The target is a ParA family ATPase from Borreliaceae, possibly just one domain of it: MDEKKPEIISVSNIKGGVGKSILTIIFSYILKNMGKKVLVIDFDPQNSLTSYFFKYVKSLSKNNVYALLKENPNFNLDKYLSKINENIYLIPSHPNLHLFNKENTSYKELFLKYRLKKTLPDYKFDYVIIDTSLI

The starting binder is a nanobody of 121 residues: QVQLQESGGGLVQAGGSLRLSCAASRSLSDLDEINWYRQPPGMQRELVATIDSDDDIDYADSVKGRFTISRDRARNTVYLQMNSLKPEDTGVYYCNAILLDEPANLLSGYWGQGTQVTVSS

Numbering runs sequentially along each chain, with no antibody scheme. The site on the target takes in helical residues such as S51, F54, L60, S61, K62 and L99, and loop residues such as N47, S59, H94, P95 and N96. The nanobody meets it with all three CDRs and with framework residues Y37 and W111. Every structure here, and every gain, loss or tie, is a computational estimate rather than a measurement.

We begin with I57L/L107T/S108N, which underperforms badly in silico. In the starting design, L107 in CDR3 rests against target S51 and F54, and its backbone hydrogen-bonds to target N47 and S51. I57 in CDR2 and S108 in CDR3 only graze the target. The variant cannot be placed reliably, and the smaller, more polar threonine is a plausible cause.

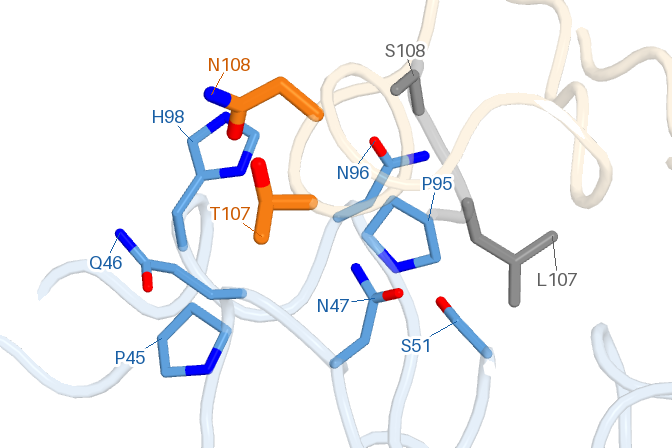
L107T/S108N is overlaid on the earlier pose near target N47, S51 and P95, with old side chains gray, new ones orange and target residues blue. Throughout, dashed lines are the polar contacts of just the one model drawn; some don't hold up in repeat predictions, and the text doesn't count them.

L107V/S108L is predicted to weaken binding sharply, and its placement is also uncertain. Valine keeps position 107 nonpolar but may be too short to reach target F54. Alternatively, leucine at 108 may crowd target P95.

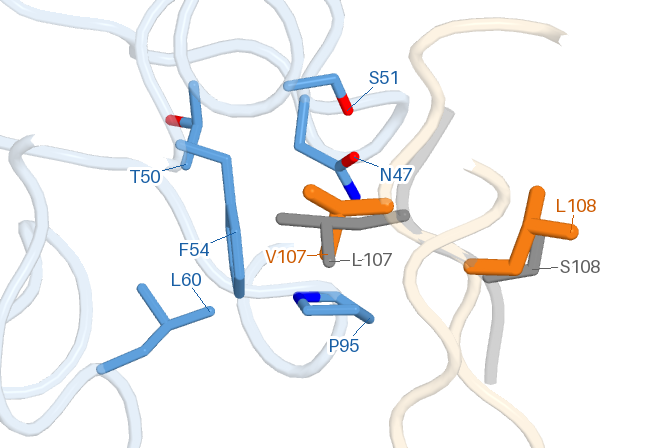
L107V/S108L is shown with target S51, F54 and P95.

The calculation strongly disfavors D56N/I98V and settles on no arrangement for it. D56 in CDR2 forms a salt bridge with target K62 and a hydrogen bond to S59, while I98 in CDR3 lies against target H94 and P95. Asparagine removes the charge and valine removes a carbon, so either could matter.

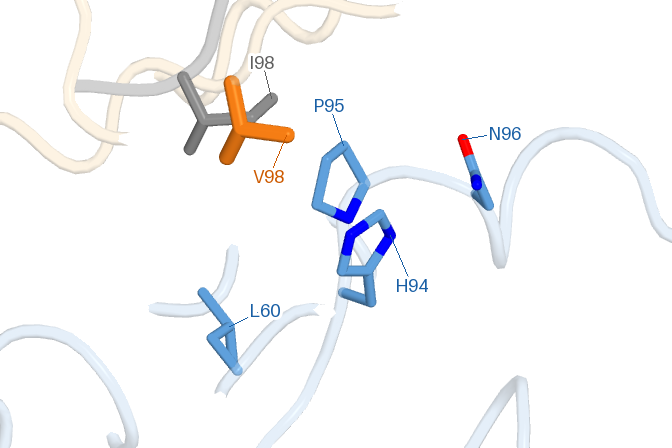
I98V is shown with target H94 and P95.

I57T/I98V/L106P is predicted to destabilize the complex greatly, leaving no dependable model. I98 is shortened again, and I57, at the edge of target K62, turns polar. Proline replaces a leucine that leans on target N47 and S48, and it may also constrain the backbone next to L107.

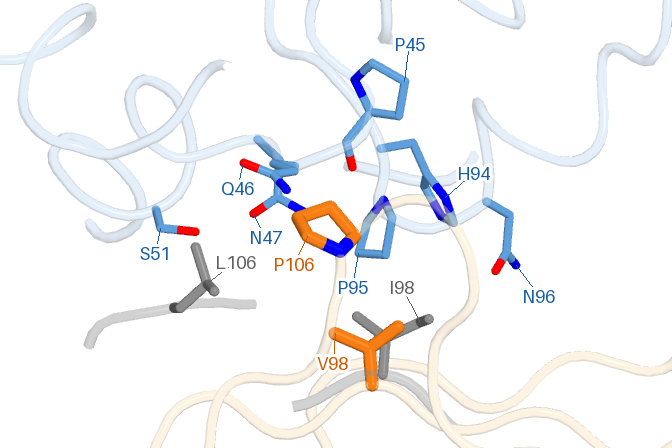
L106P/I98V is overlaid on the earlier pose near target N47, H94 and P95.

Next is D52S/D58E/S108D, which falls far short in silico and has no trustworthy placement. In CDR2, D52 brushes target S59 and D58 sits against target K62. The swaps remove one acid near that lysine, lengthen another, and put a charge beside target P95. These modest contacts do not clearly explain the loss.

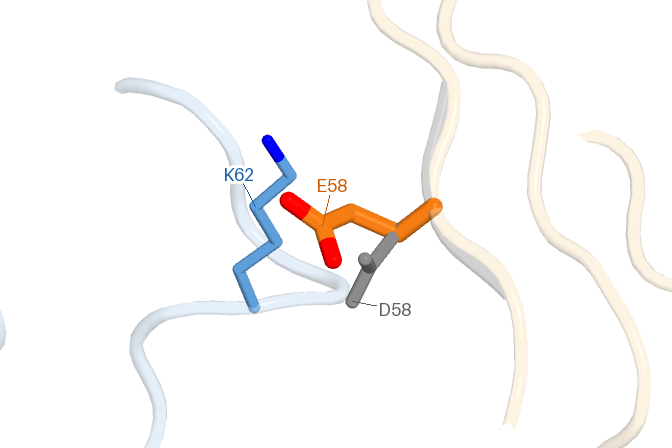
D58E is overlaid on the earlier pose beside target K62.

S29D/L100F/L106K is predicted to strengthen binding. In CDR3, L100 only skims target S51 and F54, whereas F100 settles against both, and a broad aromatic ring is a natural partner for F54. K106 gives up the leucine's contacts with target N47 and S48 and just reaches S51. Position 29 in CDR1 has no lasting contact either way.

The pose also shifts. Binder E33 trades its hydrogen bond to target H94 for bonds to the L60 backbone and S61, and binder Y37 loses its bond to target N96. F100 is the most appealing explanation, though it is not isolated. All three swaps carry forward into the best design so far.

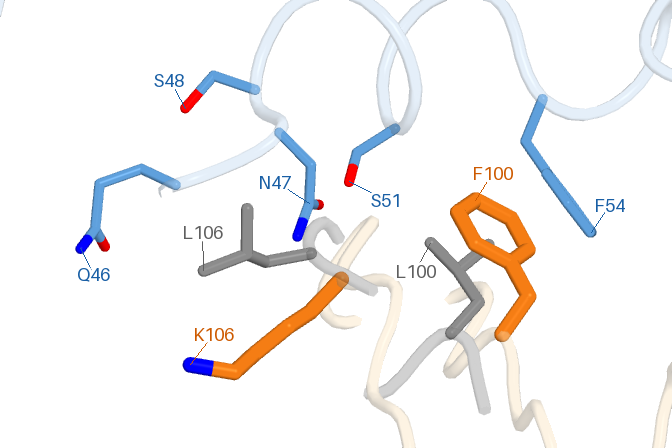
L100F/L106K is shown with target N47, S48, S51 and F54.

On that background, D32N/I98G/L107Q is predicted to diminish binding severely, and the complex cannot be modelled with confidence. L107 now nestles among target S51, F54, L60 and P95, a largely nonpolar patch that probably suits glutamine poorly. Glycine strips away the side chain covering target H94 and P95, and position 32 in CDR1, beside target F54, loses its charge.

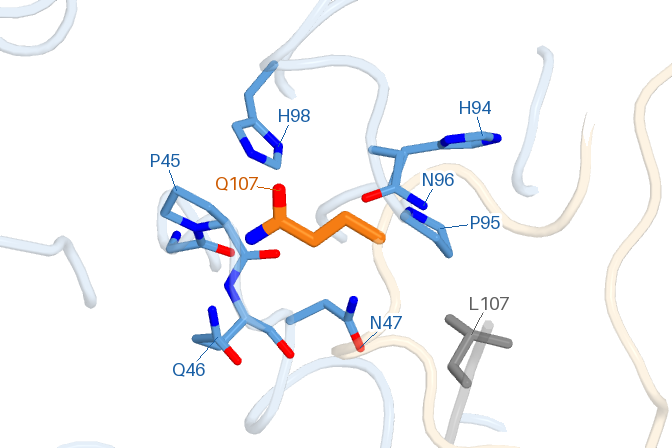
L107Q is overlaid on the earlier pose near target N47, H94 and P95.

D58L/I98T/F100L underperforms by a wide margin, with no clear placement. In the current pose D58 has a salt bridge to target K62, which leucine cannot make. Threonine brings a hydroxyl toward target P95, and position 100 loses the ring that meets target F54. The three costs cannot be separated.

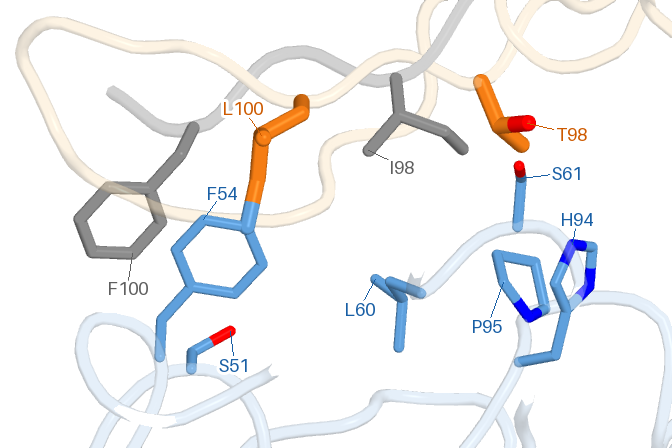
I98T/F100L is shown with target S51, F54, H94 and P95.

Y59H/N105Q leaves predicted binding about the same. Neither tyrosine nor histidine at CDR2 position 59 holds a contact. In CDR3, N105 brushes target S51 and Y52, and Q105 brushes only S51. Both positions look peripheral, and the swaps are not kept.

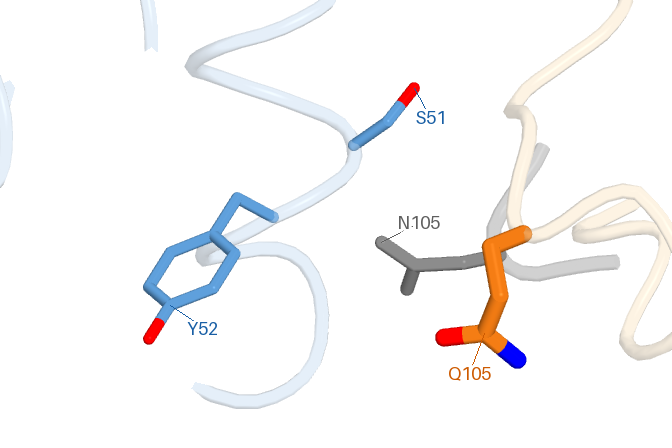
N105Q is shown with target S51 and Y52.

N96S/L107W/S108N is heavily disfavored by the calculation. W107 still lies against target S51, F54 and L60, but it leaves P95 for N47, and its backbone hydrogen bond moves from S51 to N47. Binder positions 96 and 108 touch only lightly before and after. As the pose shifts, binder D32 comes off target F54, and framework R45 and L47 come off target F100 and S61, respectively. The bulky tryptophan may be prying the surfaces apart.

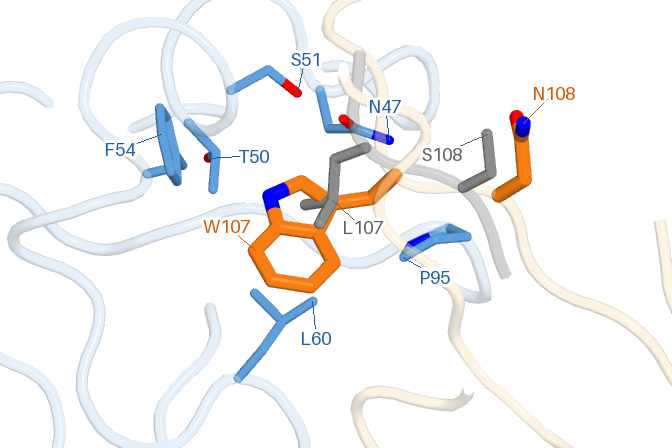
L107W/S108N is shown with target N47, S51, F54, L60 and P95.

D32E/S108G outperforms the best design so far in silico. E32 rests on target F54 as aspartate did, and G108 stays in light contact with target P95. The visible change is in the pose: binder E33 gives up its hydrogen bonds to target L60 and S61, lies against S61 and H94, and regains its bond to H94. The longer glutamate or the more flexible glycine may allow a better seating. Both swaps carry forward.

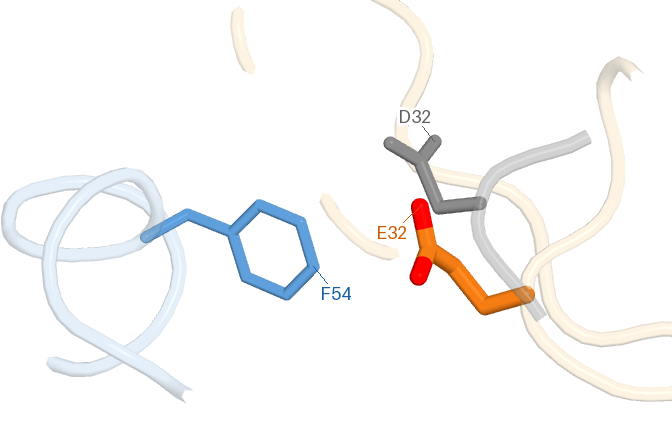
D32E is shown with target F54.

With N96D/L107N, the complex is predicted to be much less stable, and its geometry is uncertain. Binder N96 in CDR3 now hydrogen-bonds to the target's own N96, and aspartate would replace its amide donor with a charge. Asparagine at 107 is close to leucine in size but polar, a likely mismatch for target F54, L60 and P95.

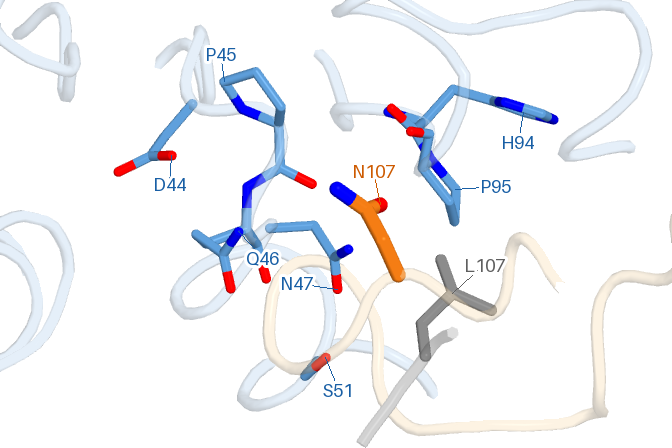
L107N is overlaid on the earlier pose near target N47, S51 and P95.

The calculation is essentially indifferent to D58S/L99R/P103A. None of these binder positions has a persistent contact before or after. That includes D58, which no longer holds target K62 in this pose, so an acid there appears dispensable. The best design so far stays as it is.

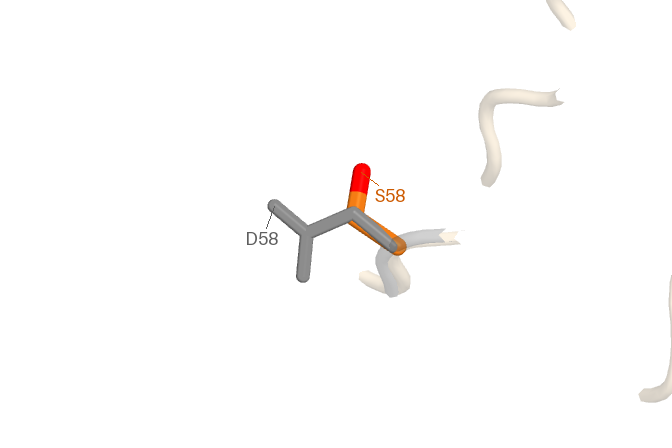
D58S is shown with no target residue close enough to draw.

E33Q/F100D/L107A is predicted to weaken binding greatly and yields no reliable model. Glutamine removes the charge from the CDR1 residue that bonds to target H94. Aspartate puts a charge where a ring met target F54, and alanine is probably too small to span target F54, L60 and P95.

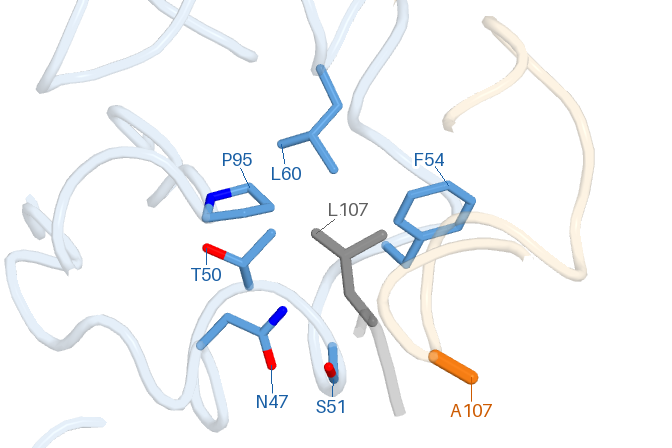
L107A is shown with target F54, L60 and P95.

E33Q/L107A also underperforms severely in silico, again without a settled placement. F100 is intact here, so these two swaps are enough for a large loss. Whether it comes from the contact with target H94, the nonpolar patch, or both remains open.

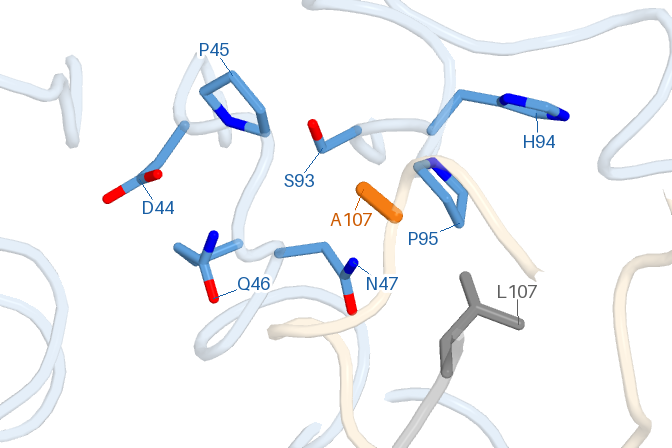
L107A is overlaid on the earlier pose near target N47, H94 and P95.

For E33R/D56F/G108A, predicted binding drops steeply, and the nanobody cannot be positioned with confidence. Arginine reverses the charge beside target S61 and H94, not far from the positive K62. Phenylalanine cannot keep D56's salt bridge to that lysine, and alanine adds a methyl near target P95. Lost charge complementarity is a reasonable guess.

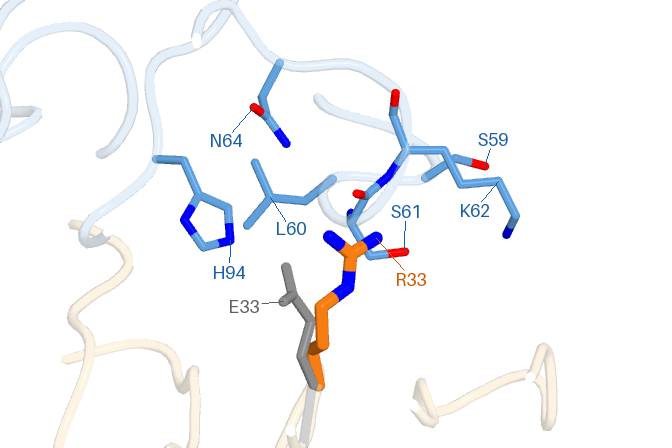
E33R is overlaid on the earlier pose near target S61, K62 and H94.

E32Y/N105T/G109Q is strongly disfavored, with no convincing arrangement. Tyrosine brings a large ring to target F54, which binder F100 and L107 already touch. Glutamine adds bulk in CDR3 where G109 skims target P95, and threonine changes a light contact with target S51 and Y52. Crowding is possible, but the contacts do not establish it.

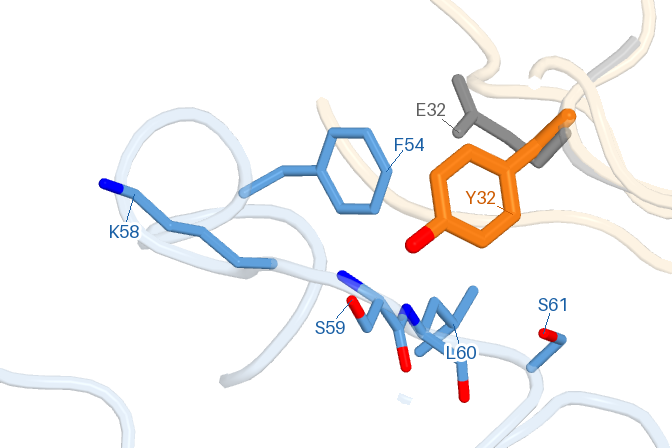
E32Y is overlaid on the earlier pose near target F54 and L60.

E33S/F100G/L107K is predicted to destabilize the complex markedly, and its placement is unresolved. Serine is probably too short to reach target H94, glycine removes the ring from target S51 and F54, and lysine brings a charge to the patch formed by target F54, L60 and P95.

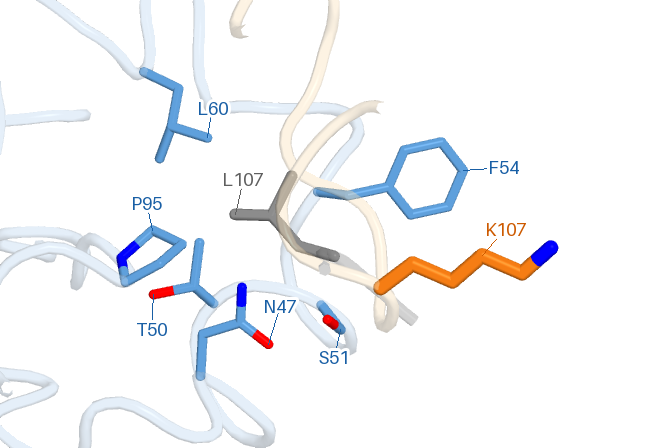
L107K is shown with target S51, F54, L60 and P95.

The best design overall carries S29D/D32E/L100F/L106K/S108G: QVQLQESGGGLVQAGGSLRLSCAASRSLDDLEEINWYRQPPGMQRELVATIDSDDDIDYADSVKGRFTISRDRARNTVYLQMNSLKPEDTGVYYCNAILFDEPANKLGGYWGQGTQVTVSS

It far outperforms the starting nanobody in silico, although its predicted interface is only moderately confident.

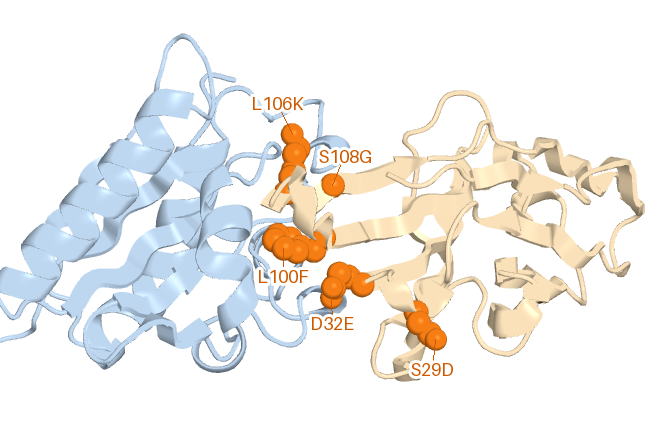
The final complex is shown with the target pale blue, the binder pale orange and the side chains that differ from the start as orange spheres.

So what does this target want? The predictions favor a nonpolar center from CDR3: leucine at 107 against target F54, L60 and P95, with its backbone bonded to N47 and S51; isoleucine at 98 over target H94 and P95; and phenylalanine at 100 against target S51 and F54. Around that center they favor acids, with E32 beside target F54, E33 at target S61 and H94, and D52 and D56 both forming salt bridges to target K62. Binder Y37 and N96 hydrogen-bond to target N96, while Y37 and W111 cover target L99. Glycine fits at 108, and binder positions 58, 59, 99, 103 and 105 show some tolerance.

The predictions argue against making 107 smaller, bulkier or polar, trimming 98, dropping the ring at 100, or removing the acids at 33 and 56. Every variant that does so is predicted to bind far more weakly, but each includes other swaps, so no single position's share is known.